Q: The target is Protein DA1-like, from Solanaceae: MVFVSRIALGATLAHELMHAWMRVQGYPGLSLPIEEGLSQVMAHKWLEWQSFAGDDYMKGTSDKVQFLRNLKEFLKYGIEKRHSEAYGHGFREVKWAVERYGLRYTLEHIARTRKLPE

The starting minibinder is: MSASDARLRRFADLFADDPPRFLRILRRAGPRRARRALRRYLRAGGSARDPRRIARFFDAAYLGEDDLRQ

Structure prediction before any mutation:
């Protein structure tokens, strides 16, 4: 059952790729909550993006599909309910900004001001 | 803004155009946490073809085109 590990590790990969992207693109001086919050938002969006009716999953395996949907929601919940300042509060603040303004606008605003858009 | 936009597109394009090359660059020169996360993802059943899904995800998320994916 490697697909369980794949989904969880995919979320971790999305998180770490966002860090790598910011490092390569030269966004120095971001506060820890913004940087980790952005990375957690990308992990969360990756989980939301996963479809279990599509390319990578067997059709007609309803118990497996339901298990994967439950696992996805469990992993999203873990991101949403973290208690730490950077991973918990940072995630929630960045997520609200991304939902209101979109990822592109939010990133450009952060790059310009080092702050989240209001 | 074109610079930030261009950088995100180049990241997604490299994934889409030459996933094996992007993965080799990441393995050799990427941050330690990203290299480890990539290795674990591939070992868990990921293939070289899966980077296209990751590249499409970053592109769609950045441009706000999540609905167009489905």
């Amino acid at each position: 059952m490697v697909f369980v590990s794949r989904i969880a590790l995919g979320a971790t990969l999305a998180h770490e790729l966002m860090h790598a992207w910011m490092r390569v693109q030269g966004y120095p001086g971001l506060s820890l909550p913004i940087e980790e919050g952005l990375s957690q938002v990308m992990a969360h969006k990756w989980l939301e993006w996963q479809s279990f009716a599509g390319d990578d999953y067997m059709k007609g395996t309803s118990d497996k599909v339901q298990f994967l949907r439950n696992l996805k929601e469990f992993l999203k919940y873990g991101i949403e309910k973290r208690h730490s300042e950077a991973y918990g509060h940072g995630f929630r603040e960045v997520k609200w900004a991304v939902e209101r303004y979109g990822l592109r606008y939010t990133l450009e605003h952060i790059a310009r001001t080092r702050k989240l858009p209001e | 803004m074109s610079a930030s936009d261009a950088r995100l597109r180049r990241f997604a394009d490299l994934f889409a155009d030459d996933p094996p090359r992007f993965l080799r660059i990441l393995r050799r020169a990427g941050p330690r946490r990203a290299r480890r996360a990539l290795r674990r993802y591939l070992r868990a059943g990921g293939s070289a073809r899966d980077p296209r899904r990751i590249a499409r995800f970053f592109d769609a998320a950045y441009l706000g085109e999540d609905d167009l994916r489905q």

A: All structures and effects of edits here come from computational prediction, not measurement.

Q: What do the binder edits R40A and R53F do?

A: They are predicted to weaken binding, so the starting design remains the template, the best so far on which each variant is built. Helices 2 and 3 each lose a positive charge, but neither design docks convincingly, so contacts cannot explain the difference.

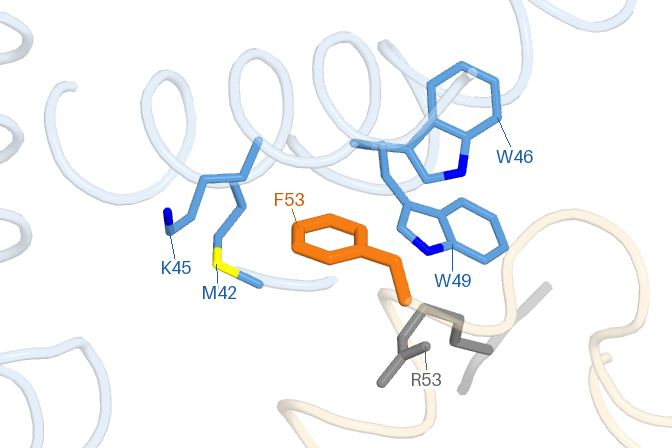
R53F near target M42, K45, W46 and W49, with the old binder laid onto the new pose (old side chain gray, new orange, target residues blue). Each close-up shows one of several predicted models, with close polar atoms joined by dashes; the text follows the consensus of the predictions, so the two can differ.

Q: What about P31L and A34L?

A: Predicted binding is stronger, and this becomes the template. The binder now has a credible pose, with L34 in helix 2 against target E16 and L17, while loop residue L31 makes no consistent contact. The added hydrophobic surface at 34 may be what helps, though the edits are not separated.

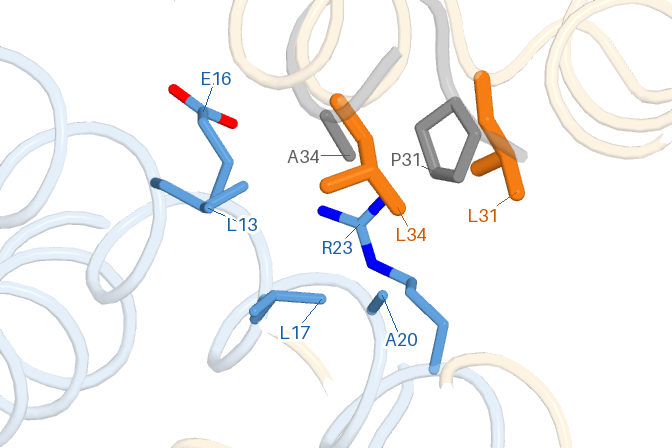
P31L and A34L with target L13, E16, L17, A20 and R23.

Q: And F57Y with A61P, in helix 3?

A: That variant comes out far behind in the prediction, with no reliable pose. In the template, F57 rests on target M42, K45 and W49, and A61 grazes target L103 and R104. Proline may distort the helix, but either edit could be responsible.

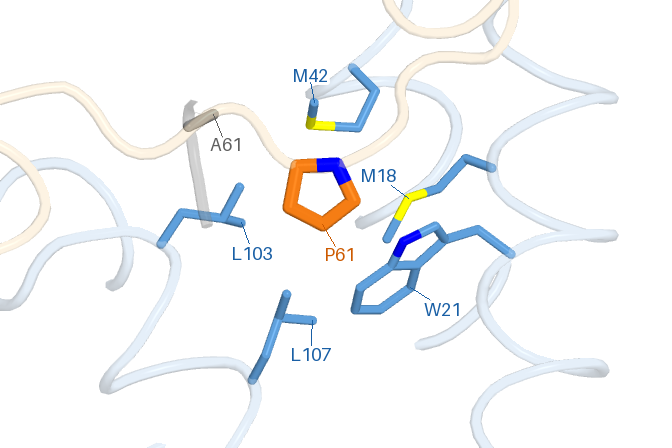
A61P laid onto the earlier pose, with target M18, W21, M42, L103 and L107.

Q: What if F57Y comes with A29R?

A: This pair is predicted to strengthen binding, and both edits are kept. Y57 still lies against target K45 and W49, losing M42 but gaining a hydrogen bond to K45. R29, in helix 1, has no steady target partner. Tyrosine's acceptance here points to proline as the previous variant's problem.

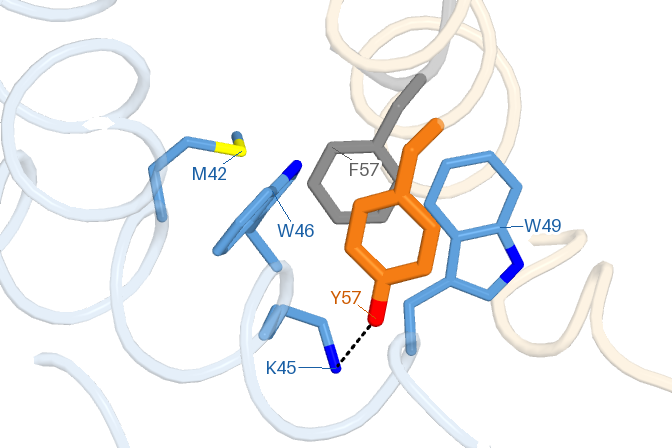
F57Y with target M42, K45, W46 and W49.

Q: How do P19A and G46P fare?

A: Predicted binding is much weaker, and the binder docks differently. Position 19, in helix 1, has no stable target contact either way, while loop position 46 loses its light touch on target R6. Proline may forbid a backbone shape that glycine allows.

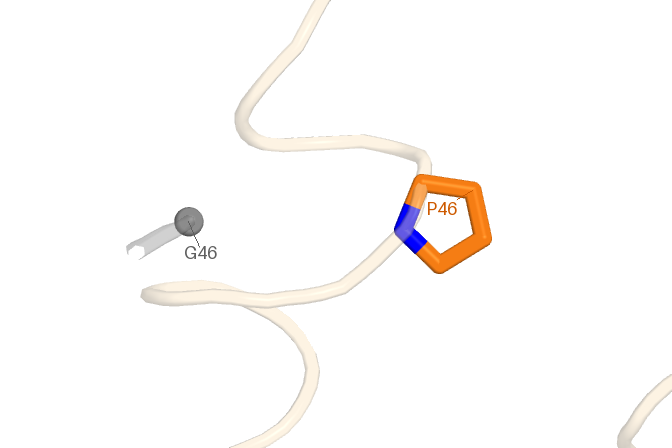
G46P with the old binder laid onto the new pose and no target residue near enough to draw.

Q: What happens with L38Q and Y41H, in helix 2?

A: They are predicted to weaken binding sharply, leaving no dependable pose. The template's L38 and Y41 both meet target L13, and Y41 also covers target R6, L9 and G10. A polar amide and a smaller ring probably suit this largely nonpolar patch poorly.

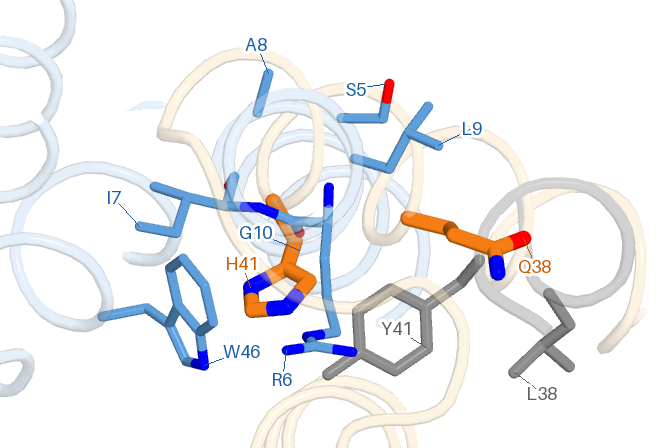
L38Q and Y41H laid onto the earlier pose, near target R6, L9 and G10.

Q: And L31R with L34A?

A: The variant falls far behind in the prediction and cannot be placed reliably. L31 only brushes target A20 in the template, whereas L34 sits against target E16 and L17. Shrinking 34 plausibly removes an anchor, though the new arginine may also contribute.

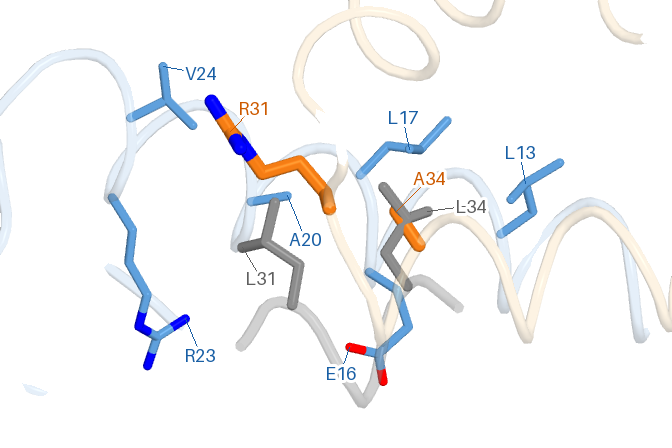
L31R and L34A with target E16, L17, A20 and R23.

Q: What do A37R and R53K give?

A: Much weaker predicted binding, with no clear pose. The template's A37, in helix 2, tucks against target L13 and E16, where arginine may be too long to fit. Lysine at 53 keeps the charge but could lose arginine's packing against target W49.

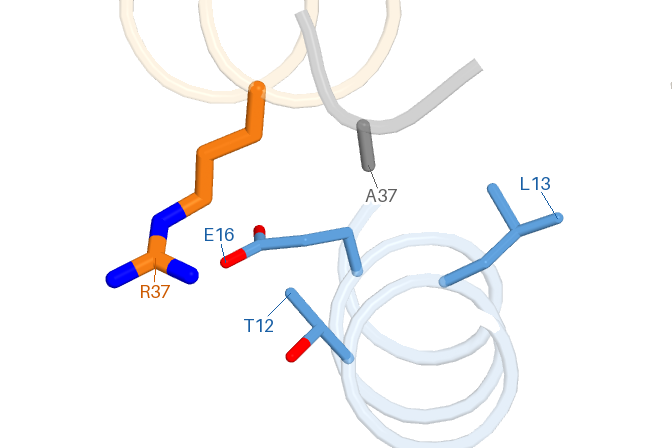
A37R with target T12, L13 and E16.

Q: How about L34Y and G46A?

A: These are also predicted to weaken binding greatly, and docking becomes uncertain. Tyrosine may be too bulky for leucine's place on target E16 and L17, or alanine may strain the binder loop beside target R6. The two explanations cannot be told apart.

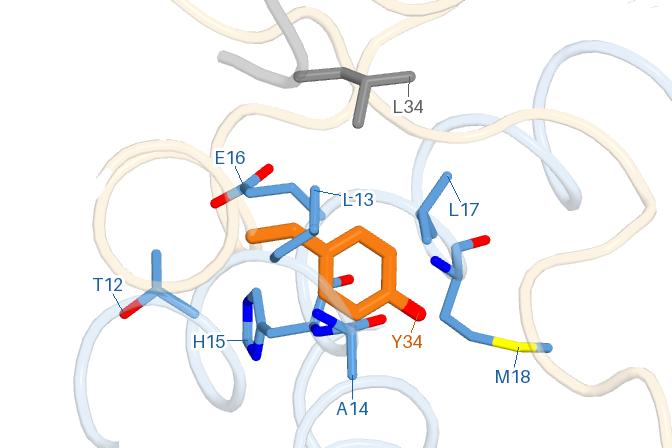
L34Y laid onto the earlier pose, near target L13, E16 and L17.

Q: What of F58W and Y62F, in helix 3?

A: They come out behind in the prediction. F58 contacts target M18, W21, M42 and L103, but W58 retains only the first two, suggesting that the larger ring fits less well. Position 62 keeps target L107 and trades L103 and R104 for W21. Binder R53 gains a salt bridge to target D56, although binder D50 brings a like charge near that aspartate.

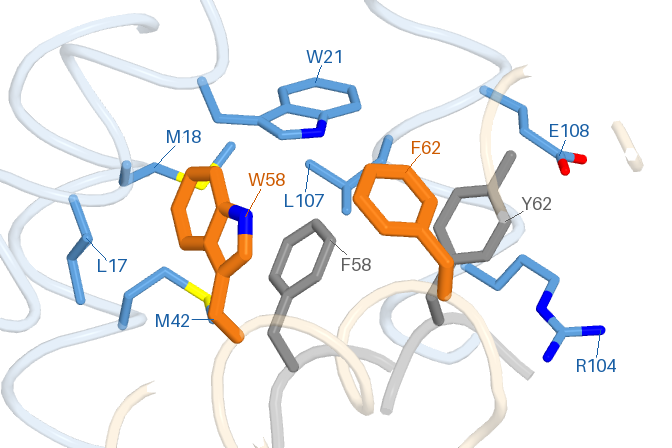
F58W and Y62F with target M18, W21, M42, R104 and L107.

Q: And the loop edits A3L and L31D?

A: Predicted binding is weaker. Position 3 has no lasting target contact before or after, while 31 exchanges a glancing contact with target A20 for a salt bridge to target R23. The contacts do not readily explain the loss, though exposed salt bridges often add little.

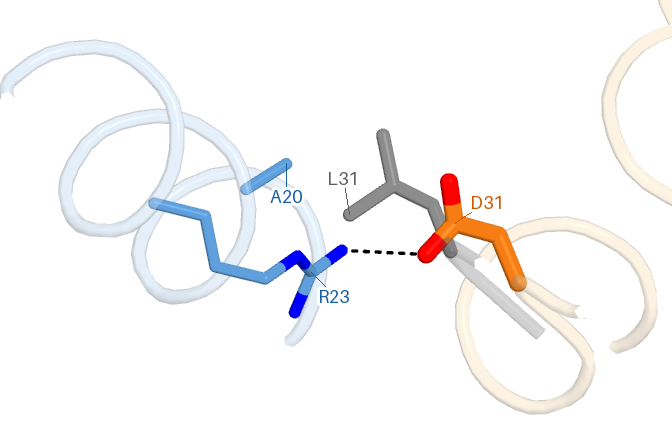
L31D with target A20 and R23.

Q: What do P19A, A37V and Y62V do together?

A: They come out ahead in the prediction, and all three enter the template. V37 lies on target T12 and L13, perhaps filling space that alanine leaves open. V62 keeps target L103 and R104 but gives up L107, and A19 has no steady contact. Binder R9 also gains a backbone hydrogen bond to target Q25. No single edit can take the credit.

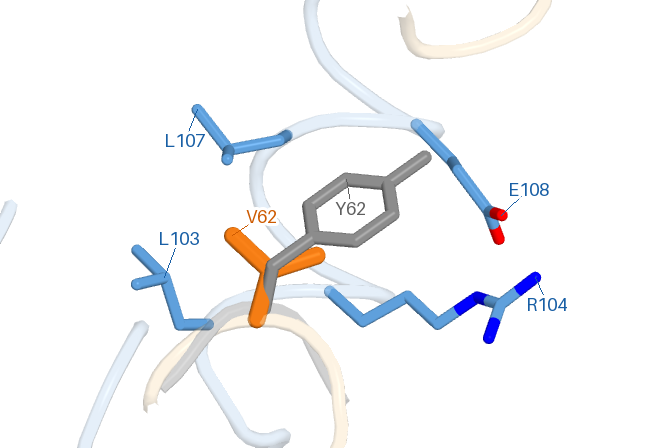
Y62V with target L103, R104, L107 and E108.

Q: What about A12L with G46P?

A: The pair is predicted to weaken binding substantially, and no trustworthy pose emerges. In the template, loop residue A12 has no regular target contact and G46 only skims target R6. Every variant replacing G46 so far does badly, hinting at a backbone requirement, though each carries another edit.

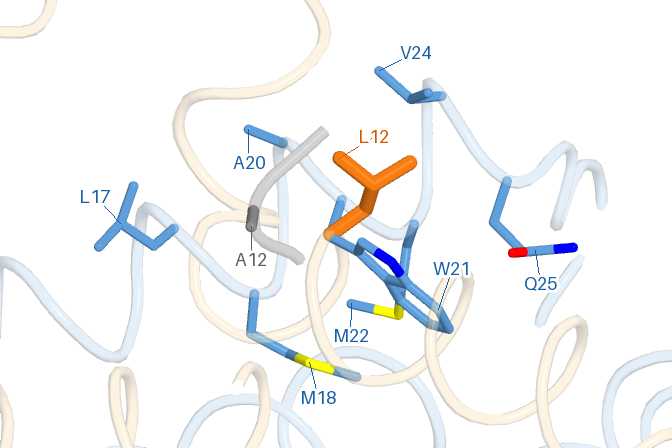
A12L laid onto the earlier pose, near target L17, A20, W21 and V24.

Q: And A12L with F15M and R49K?

A: Predicted binding is far weaker. L12 reaches target L17, loop position 15 loses its faint contact there, and 49, in helix 3, remains uninvolved. The pose shifts: binder G30 gains a backbone hydrogen bond to target R23, but binder R9 loses its bond to target Q25 and binder F11 leaves target W21. The new contacts may displace better ones.

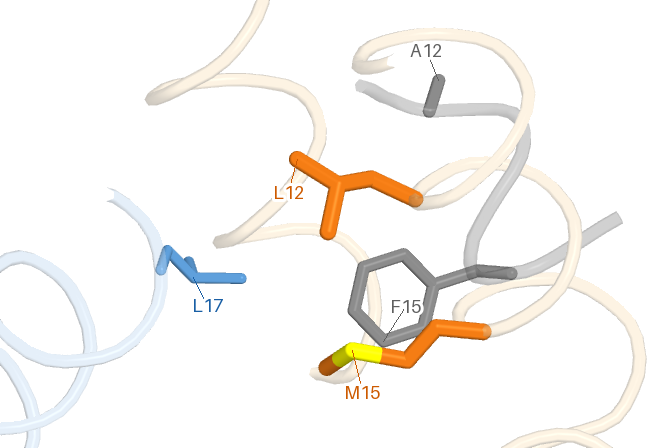
A12L and F15M beside target L17, with the old binder laid onto the new pose.

Q: How do F22T and R40F compare with the template?

A: They are predicted to strengthen binding and are carried forward. Position 40 meets target L9 before and after, but phenylalanine offers that leucine a more hydrophobic partner. That may explain the gain, although T22, in helix 1 without steady target contact, could act through the fold. Binder R9's hydrogen bond to target Q25 disappears, so it seems dispensable.

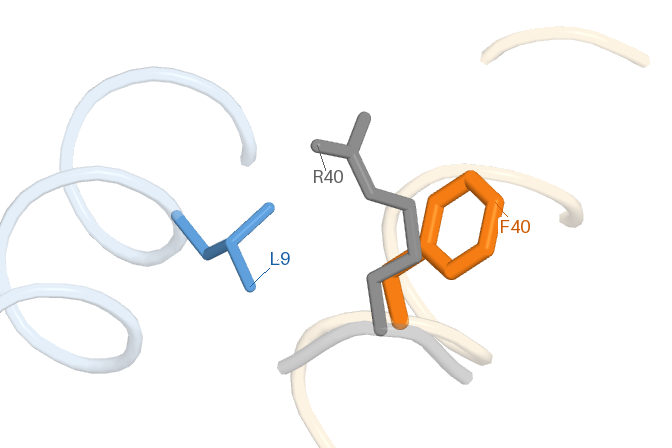
R40F beside target L9.

Q: What follows from Y41Q and P51K?

A: The variant lands far behind in the prediction, without a settled pose. Glutamine removes the ring spanning target R6, L9, G10 and L13, while lysine puts a charge where P51, in helix 3, meets target L17. Either could spoil nonpolar packing.

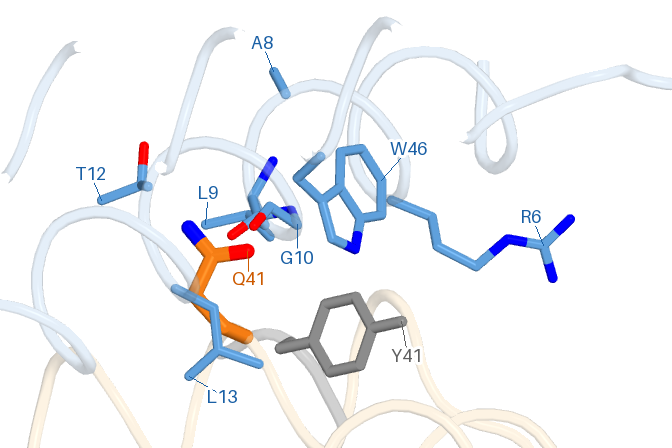
Y41Q laid onto the earlier pose, near target R6, L9, G10 and L13.

Q: And L38F with Y41D?

A: Predicted binding is again much weaker, with no convincing placement. Phenylalanine may crowd target L13, and aspartate is a small, charged substitute for a broad ring. All three variants replacing Y41 fare badly, which suggests it matters, although none changes it alone.

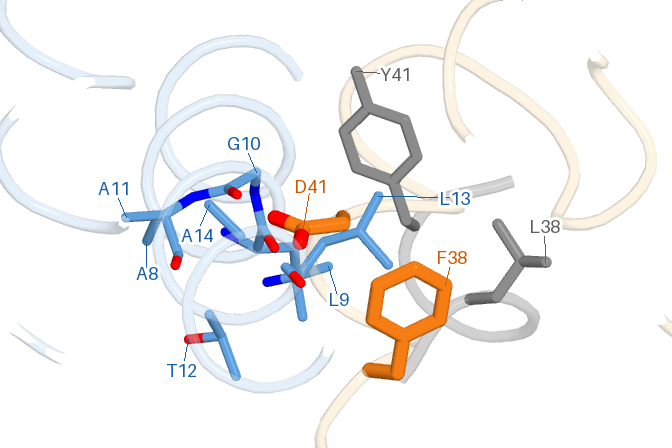
L38F and Y41D laid onto the earlier pose, near target L9, G10 and L13.

Q: Which design is best overall?

A: The template made by F22T and R40F, which also carries P19A, A29R, P31L, A34L, A37V, F57Y and Y62V. Its predicted binding is far stronger than the starting design's, and its interface is modelled with confidence.

Its sequence is: MSASDARLRRFADLFADDAPRTLRILRRRGLRRLRRVLRFYLRAGGSARDPRRIARYFDAAVLGEDDLRQ

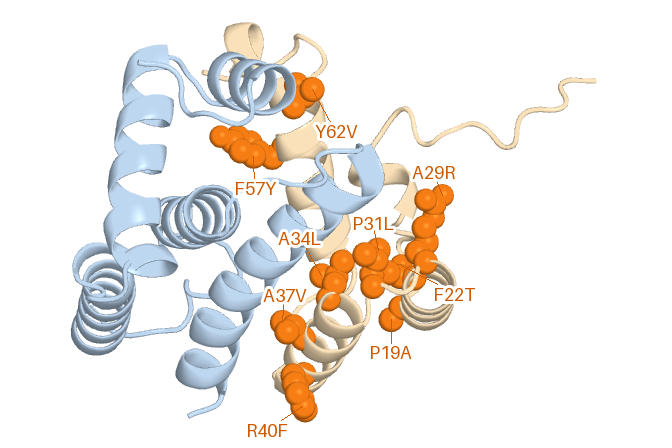
The whole final complex, with the target pale blue, the binder pale orange and side chains that differ from the start as orange spheres.

Q: What does this target want from a binder?

A: The predictions favor a mostly hydrophobic face built from two helices and nearby loops. On binder helix 2, that means medium aliphatic side chains, L34, V37 and L38, over target T12, L13, E16 and L17. Beside them go aromatic rings: F40 on target L9, and Y41 across target R6, L9, G10 and L13. Binder R33 adds a salt bridge to target E16.

On helix 3, they favor aromatics at 57 and 58, with Y57 on target M42 and W49, and F58 among target L17, M18, W21 and M42. Y57's hydrogen bond to target K45 is absent from the final model. The smaller nonpolar P51, I54, A61 and V62 fill in around these rings, while loop residues F11 and F15 help cover target L17.

The predictions disfavor replacing binder Y41 or G46, alanine or tyrosine at 34, arginine at 37, glutamine or phenylalanine at 38, leucine at 12, lysine at 51, tryptophan at 58 and proline at 61. These cautions are inferences, since every variant combines edits. Both salt bridges gained by variants of a docked template accompany weaker predicted binding, so well-fitted nonpolar packing appears to be the better priority.